# Editing a nanobody against thymidine kinase

The surface this nanobody covers on an alphaproteobacterial thymidine kinase is a patch of strands bordered by loops and helices. It offers nonpolar side chains to lean on, backbone groups open to hydrogen bonding, and several acidic residues and lysines.

Target sequence: MRGSLEVIAGPMFAGKTSALLKKAREFKDEMVLIKPSFDTRYGICEIKTHDGVAAAAFNLSNTDEILASEAIGKAKAVFFDEIQFFTEPYFGGDIVACIKTLMDRGISIVCCGLDMNWKGEAFEIVSKLKAFADCNTMLKSRCAVCNEPAIYSHKRTGQGASIELGAEELYEPRCAKHFPYSPVYEAVNSSQDEEQGDLFDV

Starting nanobody: DVQLVESGGGLVQPGGSLRLSCAASESISNFLIMAWYRQGPGEQRELVAVISLDGYTGYADSVKGRFTISRDNAKNMVYLLMSNLRPEDTAVYYCNRYGADPWGQGTQVTVSS

This is the structural model for those sequences.
């Protein structure tokens, strides 16, 4: 029987990893959690949320390692954190094809990750997974400016790469009215003139 | 239910070594992750080390470099080699299928101050 796919998407600080880990706990010791490797040393680390939910995460760097793993092959479910980073330079191989292969083996998949970069541009991996997922979940955060629901990840510097692993302190959640790359932002702020503070450019 | 029996604990001087063993009542070849935990007096149980079916390992920062987890799937055994022991390593040590119920009785390790 083919496994299912769920995609949990949203901006930074929307609780995606907590939601992922809560689902992972339902599988107890019959699941594997995978995150992209940040160095060449392979191993397992424990991931904990602020509310104490914990899981062991495999640090893997390519699809061949996933497909060859005995532990993953025997798992009922495989969980991917930060799925948007399963691409070069952090991860080798076609993760979308790898996920389809795991599903064909009867393994259920839950992925979480950012749907958009800090410029509001879609991450292709997430878009591709959502297209064939059995369940899509969109989480929201709260806008750092107005506390309304937020779907954007704003980079406070307004500079740098569109993808930066491990740089969470540079970001804050924003709603459409307070996100410089949103069409709504331009319409609202062009009529109200410059706001002072945290908005510098577009 | 699988039974996990821990052994090999004891009294040891600081800087000493012990090897803990965990015997399983059935095959561990399908247990994706095996783990050692410990619980000190008045403390919550904490993760010490993990090992996957593939042999990937992970360690708590407090024991990294001093402890080594291993597993022998053919013998249904999991081991924890503890070196350079410190008084703060004093605890009851438990072998487990990464956080799953039930838990064994554990084995006491005491590092004399």
């Amino acid at each position: 029987m083919r496994g299912s796919l769920e995609v949990i998407a949203g901006p930074m600080f929307a609780g995606k990893t907590s939601a992922l880990l809560k689902k992972a706990r339902e599988f107890k010791d019959e699941m594997v959690l995978i995150k992209p490797s940040f160095d060449t040393r392979y191993g397992i680390c424990e991931i904990k949320t602020h509310d104490g939910v914990a899981a062991a995460a495999f640090n893997l760097s390519n699809t061949d390692e996933i497909l060859a793993s005995e532990a993953i092959g025997k798992a009922k479910a495989v969980f991917f954190d930060e799925i948007q980073f399963f691409t070069e330079p952090y991860f080798g191989g076609d993760i979308v094809a790898c996920i389809k292969t795991l599903m064909d083996r009867g393994i259920s998949i839950v992925c979480c990750g950012l749907d958009m970069n800090w410029k509001g541009e879609a991450f292709e991996i997430v878009s591709k997974l959502k297209a064939f997922a059995d369940c899509n979940t969109m989480l929201k955060s709260r806008c750092a400016v107005c506390n309304e629901p937020a779907i954007y990840s704003h980079k406070r510097t307004g500079q740098g790469a569109s993808i930066e692993l491990g740089a969470e302190e540079l970001y804050e959640p924003r709603c459409a009215k307070h996100f410089p790359y949103s069409p709504v932002y331009e319409a609202v702020n062009s009529s109200q003139d410059e706001e002072q503070g945290d908005l510098f450019d577009v | 239910d699988v039974q996990l029996v821990e052994s090999g604990g004891g009294l040891v001087q600081p800087g000493g070594s012990l090897r803990l063993s965990c015997a399983a009542s059935e095959s561990i070849s399908n247990f994706l992750i095996m783990a050692w935990y410990r619980q000190g007096p008045g403390e919550q149980r904490e993760l010490v080390a993990v090992i996957s079916l593939d042999g990937y390992t992970g360690y708590a920062d407090s024991v990294k470099g001093r402890f080594t987890i291993s597993r022998d799937n053919a013998k249904n055994m999991v081991y924890l080699l503890m070196s350079n022991l410190r008084p703060e390593d004093t605890a009851v040590y438990y072998c487990n299928r990464y956080g799953a119920d039930p838990w064994g009785q554990g084995t006491q390790v005491t590092v004399s101050s």

Every structure and binding outcome here is a computational prediction, and none comes from an assay. Residues are numbered sequentially along each chain, not by an antibody scheme. Each variant is made from the best design so far and compared with it.

## S52R and T57S

In the binder's CDR2, Ser52 rests on target Phe58, and Thr57 pairs its backbone with that of target Ile44. With S52R and T57S, does the binder become less sticky toward the target?

Yes, it is predicted to be far less sticky, and no reliable bound arrangement emerges. Arginine may be too large for the space beside Phe58, though the effects of the two edits cannot be separated.

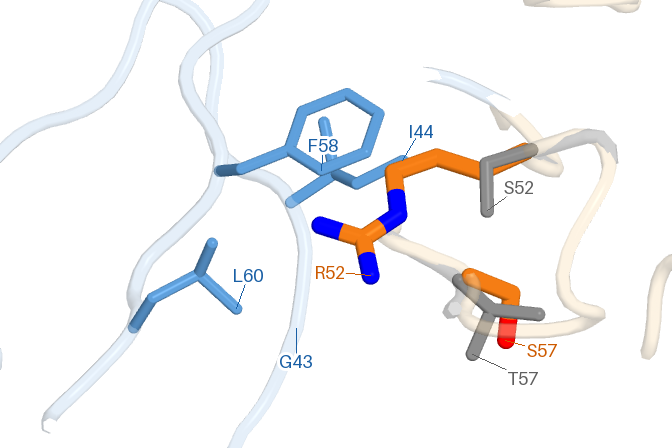
S52R and T57S on the earlier design's pose near target Gly43, Ile44, Phe58 and Leu60, with old side chains gray, new ones orange and target residues blue. The close-ups each come from a single predicted structure, whose polar contacts are dashed; some don't hold up in repeat predictions, and the text doesn't count them.

## R97F

Arg97, in the binder's CDR3, lies against target Asp29 and forms a salt bridge with it. Does R97F raise binding?

It doesn't; it lowers predicted binding sharply, leaving the binder without a convincing placement. Phenylalanine has no charge to offer a carboxylate, so the lost salt bridge is the likely cause.

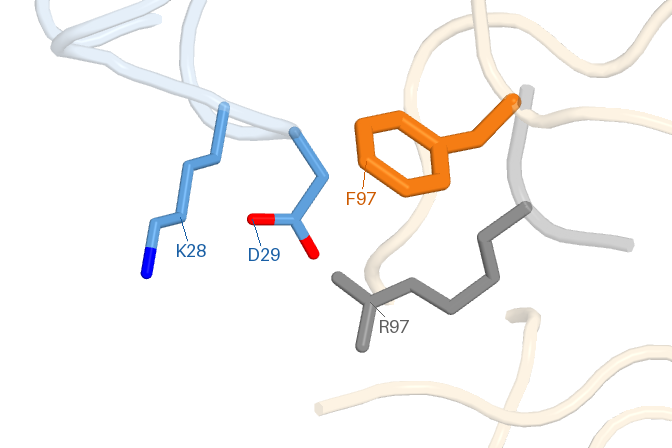
R97F beside target Lys28 and Asp29.

## S29Y, N30W and G58Y

Binder Ser29 and Asn30, in CDR1, hydrogen-bond to target Lys74, the serine through its backbone. Gly58 in CDR2 only grazes target Ile44. Are S29Y, N30W and G58Y worth making?

Probably not; binding is predicted to fall steeply, and the complex becomes uncertain. Aromatic rings in place of small residues could crowd the interface or reshape the loops, but no single edit can be blamed.

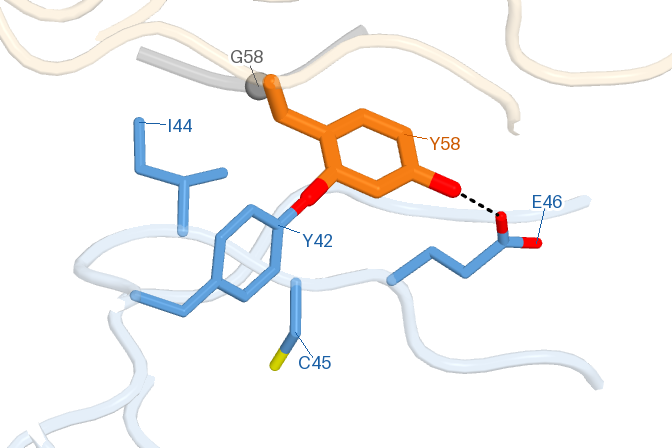
G58Y with target Tyr42, Ile44, Cys45 and Glu46.

## L32I, Y56R and G99N

Binder Leu32 in CDR1 sits among target Glu30, Met31, Ala71, Lys74 and Ala75. Tyr56 in CDR2 covers target Tyr42, Ile44, Phe58 and Leu60, while Gly99 in CDR3 has no lasting contact. What do L32I, Y56R and G99N do to binding?

They enhance predicted binding, and all three are carried forward. Binder Arg56 lies along target Gly43, Ile44, Phe58 and Leu60 and adds a salt bridge to Glu65. Binder Ile32 meets target Glu30, Val32, Lys74 and Ala75, and binder Asn99 stays free.

Elsewhere, binder Thr57 gains a backbone hydrogen bond with target Gly43, and framework Lys64 reaches target Tyr42. The hydrogen bonds from binder Ser29 to target Lys74 and from binder Tyr98 to target Glu46 disappear. Arginine plausibly helps by combining a long packing surface with a complementary charge, but the gain belongs to the set.

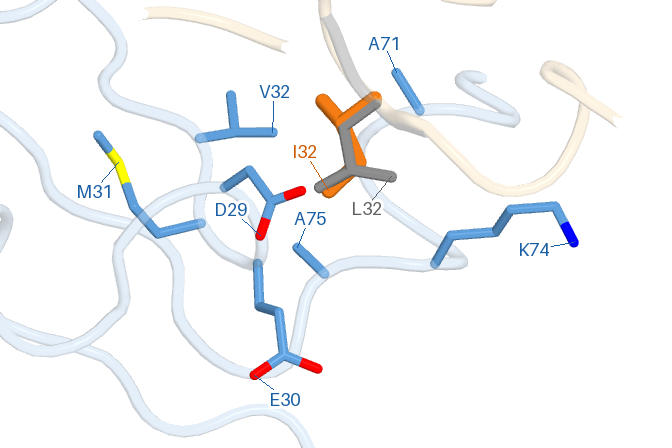
L32I among target Glu30, Met31, Val32, Ala71, Lys74 and Ala75.

## I51Y, Y59F and R97Y

In the binder's CDR2, Ile51 makes no regular contact and Tyr59 leans on target Tyr42. Binder Arg97 still pairs with target Asp29. What is the expected affinity change for I51Y, Y59F and R97Y?

A large decrease. Binder Tyr97 touches target Lys28 and Asp29 without a salt bridge, binder Phe59 only skims target Tyr42, and Tyr51 stays off the target. As with R97F, the missing charge is a likely contributor, although a bulky residue at position 51 could also disturb the nanobody itself.

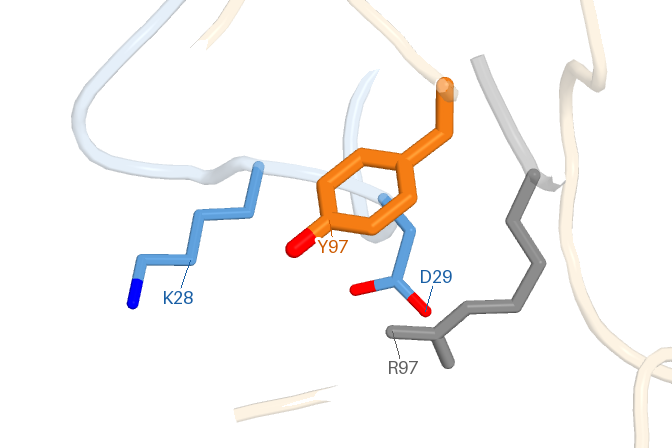
R97Y next to target Lys28 and Asp29.

## I32N and R56N

Binder Ile32 nestles against target Glu30, Val32, Lys74 and Ala75, and binder Arg56 spans the patch around target Phe58 to reach Glu65. With I32N and R56N, does binding drop?

Yes, predicted binding drops a long way, with no dependable model of the complex. Asparagine is short and polar, so it probably replaces neither the nonpolar bulk of isoleucine nor the reach of arginine.

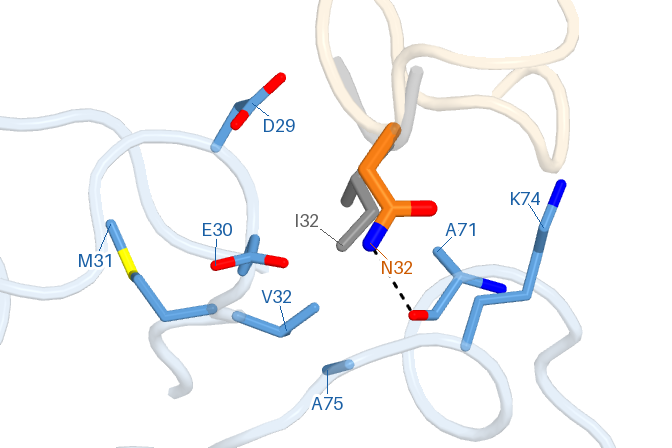
I32N with target Glu30, Val32, Ala71, Lys74 and Ala75.

## F31T and S52A

Binder Phe31 in CDR1 has no settled contact, and binder Ser52 rests on target Phe58. With F31T and S52A, does the binder become less sticky?

No, it is predicted to be about equally sticky, and the edits are not kept. Binder Ala52 still meets target Phe58, binder Thr31 brushes target Asp29, and other packing contacts come and go. The serine hydroxyl appears dispensable, which fits the idea that small size matters more at position 52.

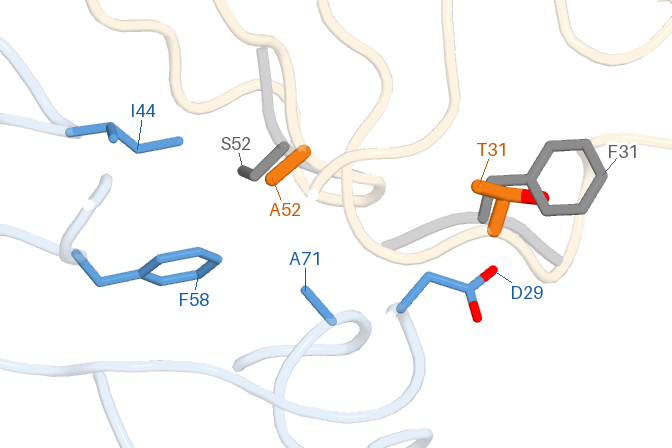
S52A and F31T with target Asp29, Ile44, Phe58 and Ala71.

## Y59F

Binder Tyr59 lies against target Tyr42, and this edit removes only its hydroxyl. Does Y59F raise binding?

It doesn't; predicted binding is essentially flat, so tyrosine stays. Binder Phe59 keeps the contact, suggesting that the ring is sufficient. This also points toward I51Y or R97Y as the source of the earlier loss in their shared variant.

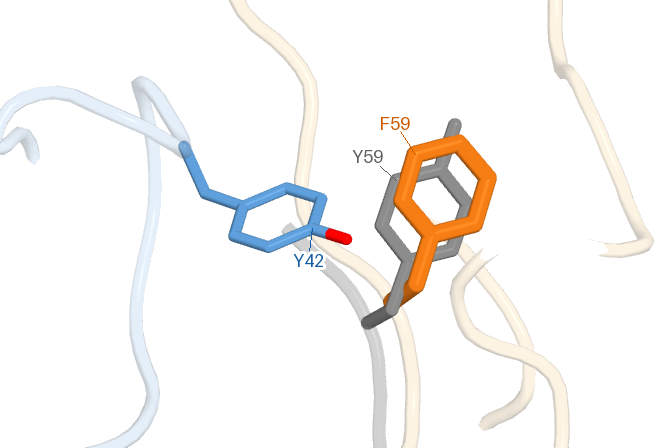
Y59F beside target Tyr42.

## D54H and Y98R

Binder Asp54 in CDR2 hydrogen-bonds to target Ser69 and the backbone of Glu70 and Ala71, despite sitting near Glu70's negative charge. Tyr98 in CDR3 rests on target Ala55 and Ala56 and bonds to their backbone. Are D54H and Y98R worth making?

Probably not; binding is predicted to fall heavily, and the binder finds no clear position. Aspartate is well suited to accepting hydrogen bonds from backbone NH groups at the start of a helix, which may outweigh the nearby repulsion. Losing the tyrosine could contribute too.

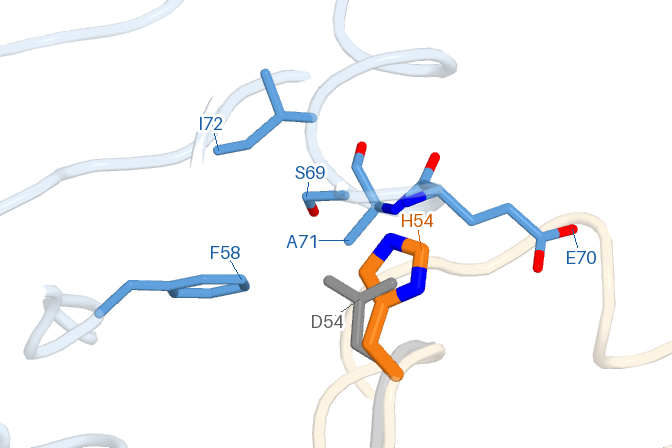
D54H on the earlier design's pose, near target Ser69, Glu70 and Ala71.

## D101S

Asp101, in the binder's CDR3, has no persistent contact with the target. What does D101S do to binding?

It enhances predicted binding and joins the best design so far. Ser101 also stays clear of the target, so direct contact does not explain the gain. Binder Arg97 now presses against target Asp29 and binder Asn99 against target Lys28, while binder Ile32 loses target Val32. Removing the acid may let CDR3 settle differently or leave Arg97 more available to the target.

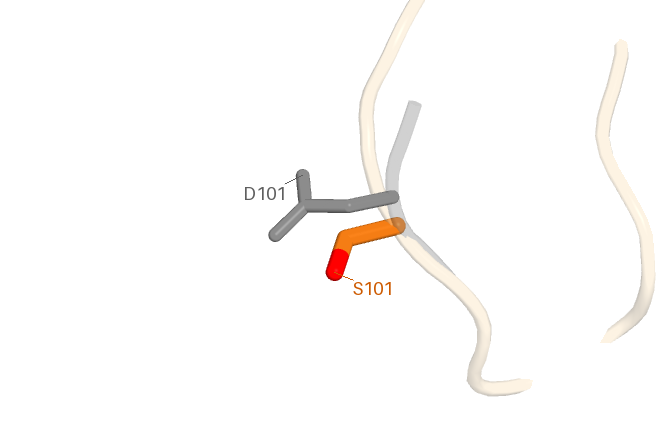
D101S, with no target residue near enough to be drawn.

## T57V and N99D

Binder Thr57 pairs its backbone with target Gly43 and Ile44, and binder Asn99 touches target Lys28. What is the expected affinity change for T57V and N99D?

A decrease. Binder Val57 preserves the backbone bonds, but Asp99 loses its hold on the target, and binder Asp54 sits close to the like charge of target Glu70. One possible reading is that the acidic target Asp29 repels the new aspartate despite the neighboring lysine, although this variant does not isolate that edit.

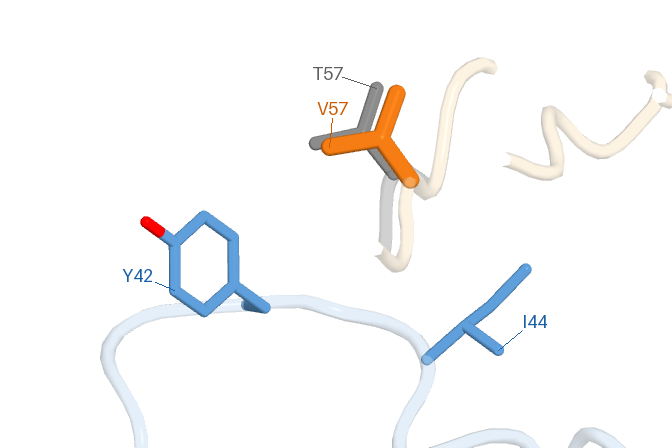
T57V alongside target Tyr42 and Ile44.

## N99I

Binder Asn99, resting on target Lys28, is here exchanged for a nonpolar residue of similar size. With N99I, does binding drop?

Yes, it is predicted to drop. Binder Ile99 makes only glancing contact with target Arg25, Lys28 and Met31. Binder Ile32 loses target Lys74, and binder Asp54 again lies near the charge of target Glu70. A neutral polar side chain seems better suited to the charged rim that position 99 faces.

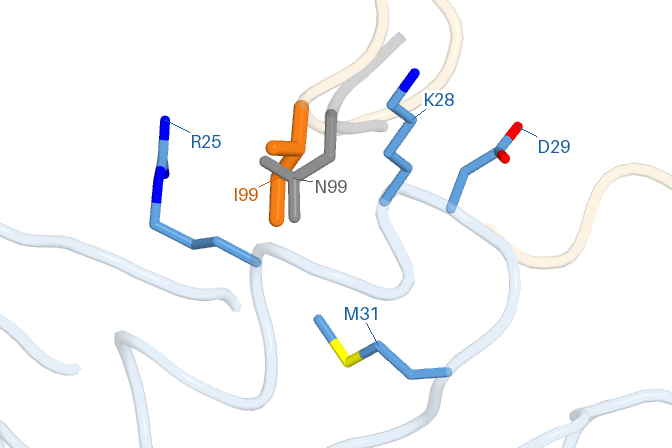
N99I near target Arg25, Lys28, Asp29 and Met31.

## L53Y and D54G

Binder Leu53 in CDR2 lies on the target helix at Glu70, Ala71 and Lys74, while binder Asp54 bonds to target Ser69 and the helix backbone. With L53Y and D54G, does the binder become less sticky?

Yes, far less sticky by prediction, with no trustworthy complex to inspect. Glycine cannot supply side-chain hydrogen bonds, and tyrosine may fit the helix less well than leucine. Either could account for the loss.

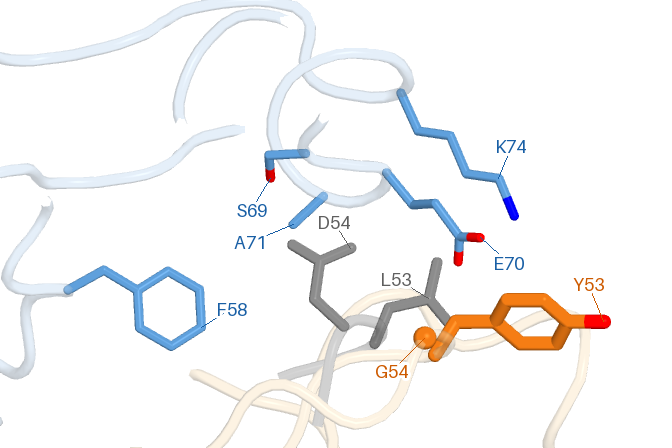
D54G and L53Y with target Phe58, Ser69, Glu70, Ala71 and Lys74.

## D54Y

This edit changes only binder Asp54, the hydrogen-bond partner of target Ser69, Glu70 and Ala71. Does D54Y raise binding?

It doesn't; it greatly lowers predicted binding, and the bound orientation is unresolved. Changing this position is therefore enough to do the damage. A large ring probably cannot occupy the site of a compact carboxylate or reproduce its bonds.

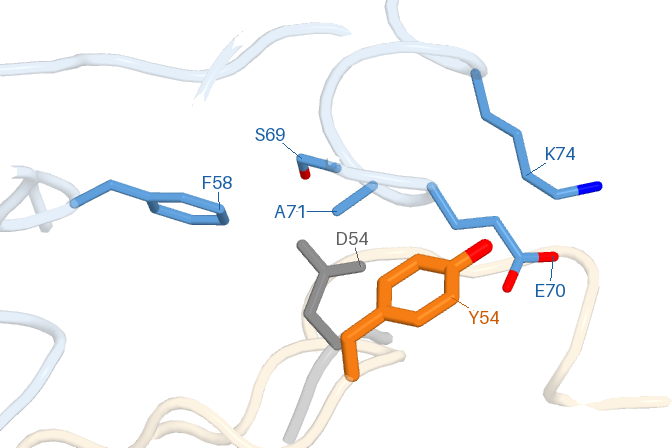
D54Y on the earlier design's pose, with target Phe58, Ser69, Glu70, Ala71 and Lys74.

## I32K and V50L

Binder Ile32 now contacts target Glu30, Ala71, Lys74 and Ala75, and Val50 in CDR2 touches target Ile44. Are I32K and V50L worth making?

Probably not; a large fall in binding is predicted, and no credible docking remains. Lysine would bring a charge into a partly nonpolar site near target Lys74, and leucine may crowd target Ile44. Both polar replacements at position 32 come with a second edit, so its preference for nonpolar residues is an inference.

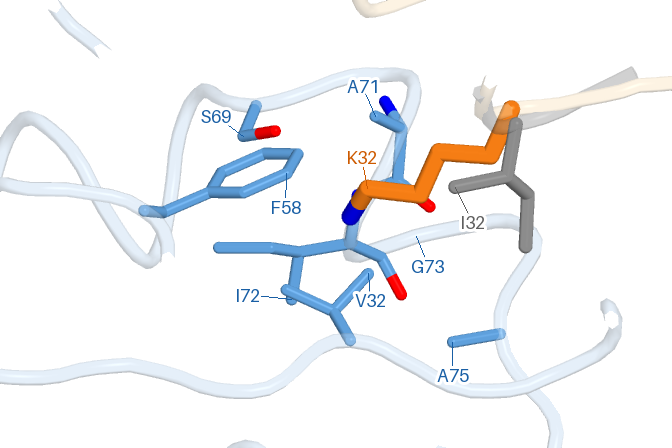
I32K on the earlier design's pose, near target Val32, Phe58, Ala71 and Ala75.

## R56Q, R97L and N99R

Binder Arg56 and Arg97 form salt bridges with target Glu65 and Asp29 respectively, and binder Asn99 leans on target Lys28. What do R56Q, R97L and N99R do to binding?

They severely impair predicted binding. Binder Gln56 retains only target Ile44, and binder Leu97 hardly reaches target Asp29. The binder also loses its packing against target Tyr42 and its backbone bond to Gly43. Binder Arg99 finds a hydrogen bond to the backbone of target Ala54, apparently too little to offset the missing salt bridges and packing.

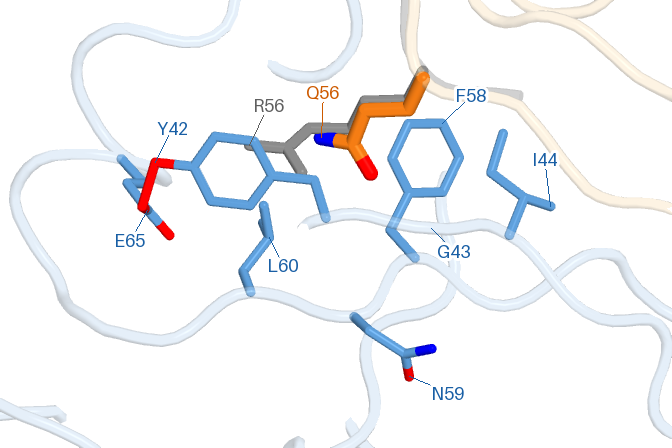
R56Q with target Tyr42, Gly43, Ile44, Phe58, Leu60 and Glu65.

## D54T

Binder Asp54 bonds to target Ser69 and the backbone of Glu70 and Ala71, and threonine is another small polar residue. With D54T, does binding drop?

Yes, predicted binding drops steeply, and the binder cannot be placed with confidence. Bulk alone is thus unlikely to explain the losses at position 54. The results with histidine, glycine, tyrosine and threonine all fit a need for the shape and charge of aspartate.

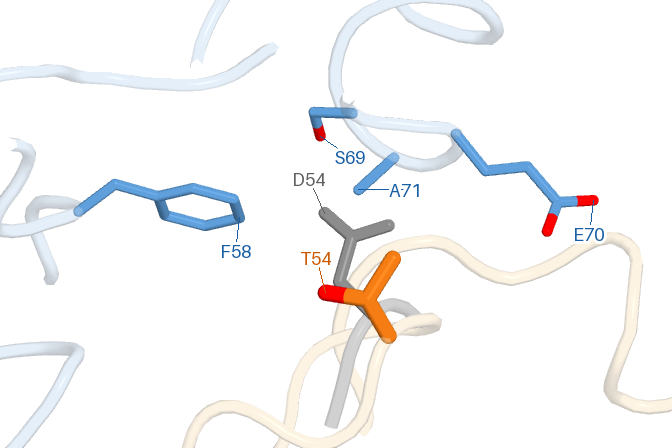
D54T on the earlier design's pose, beside target Phe58, Ser69, Glu70 and Ala71.

## I33S and T57I

Binder Ile33 in CDR1 touches target Phe58, and binder Thr57 pairs its backbone with target Gly43 and Ile44. What is the expected affinity change for I33S and T57I?

An increase, and both edits are kept. Binder Ile57 holds the same backbone bonds, while Ser33 only grazes the target at Phe58. Binder Ile32 regains target Val32, binder Tyr98 reaches target Met31, and binder Asn99 bonds to the backbone of target Lys28. Binder Asn30 loses its bond to target Lys74. Contacts at the edited positions do not explain the gain, which may come from a small resettling of the interface.

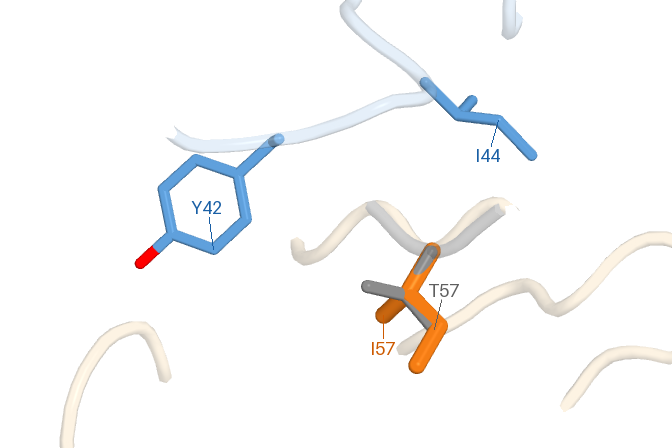
T57I next to target Tyr42 and Ile44.

## The final design and what the target favors

The best design overall carries L32I, I33S, Y56R, T57I, G99N and D101S, and is predicted to bind far better than the starting nanobody.

Final sequence: DVQLVESGGGLVQPGGSLRLSCAASESISNFISMAWYRQGPGEQRELVAVISLDGRIGYADSVKGRFTISRDNAKNMVYLLMSNLRPEDTAVYYCNRYNASPWGQGTQVTVSS

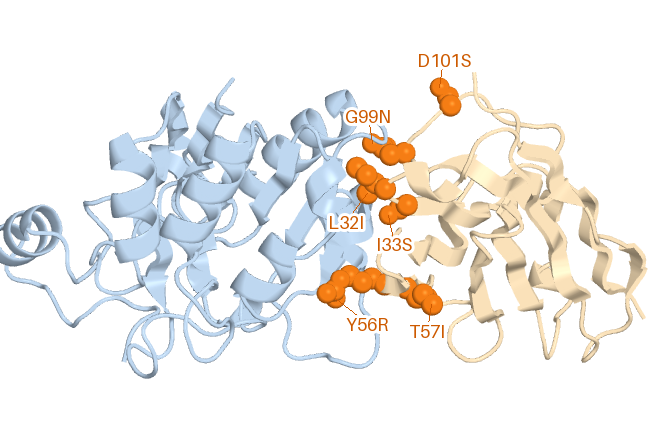
The whole final complex, with the target pale blue, the binder pale orange and side chains that differ from the start as orange spheres.

CDR2 carries much of this confidently modelled interface. The predictions favor aspartate at binder position 54, bonded to target Ser69 and the adjoining helix backbone, with binder Leu53 resting on that helix. They favor a small residue at 52 and a long arginine at 56 across target Ile44, Phe58 and Leu60. In the final model that arginine bonds to the backbone of target Asn59, so its earlier salt bridge may be optional. Binder position 57 works through its backbone and accepts isoleucine, while 59 takes tyrosine or phenylalanine against target Tyr42.

In the other binder loops, the predictions favor a branched nonpolar residue at 32, arginine at 97 facing target Asp29, tyrosine retained at 98 against target Ala56, asparagine at 99 beside target Lys28, and serine over aspartate at 101.

They argue most clearly against replacing binder Asp54 or Arg97, and also against isoleucine at 99. With less certainty, because the edits come in groups, they disfavor bulk at 52, polar residues at 32, shorter side chains at 56, an acid at 99, and aromatic rings placed together at 29, 30 and 58.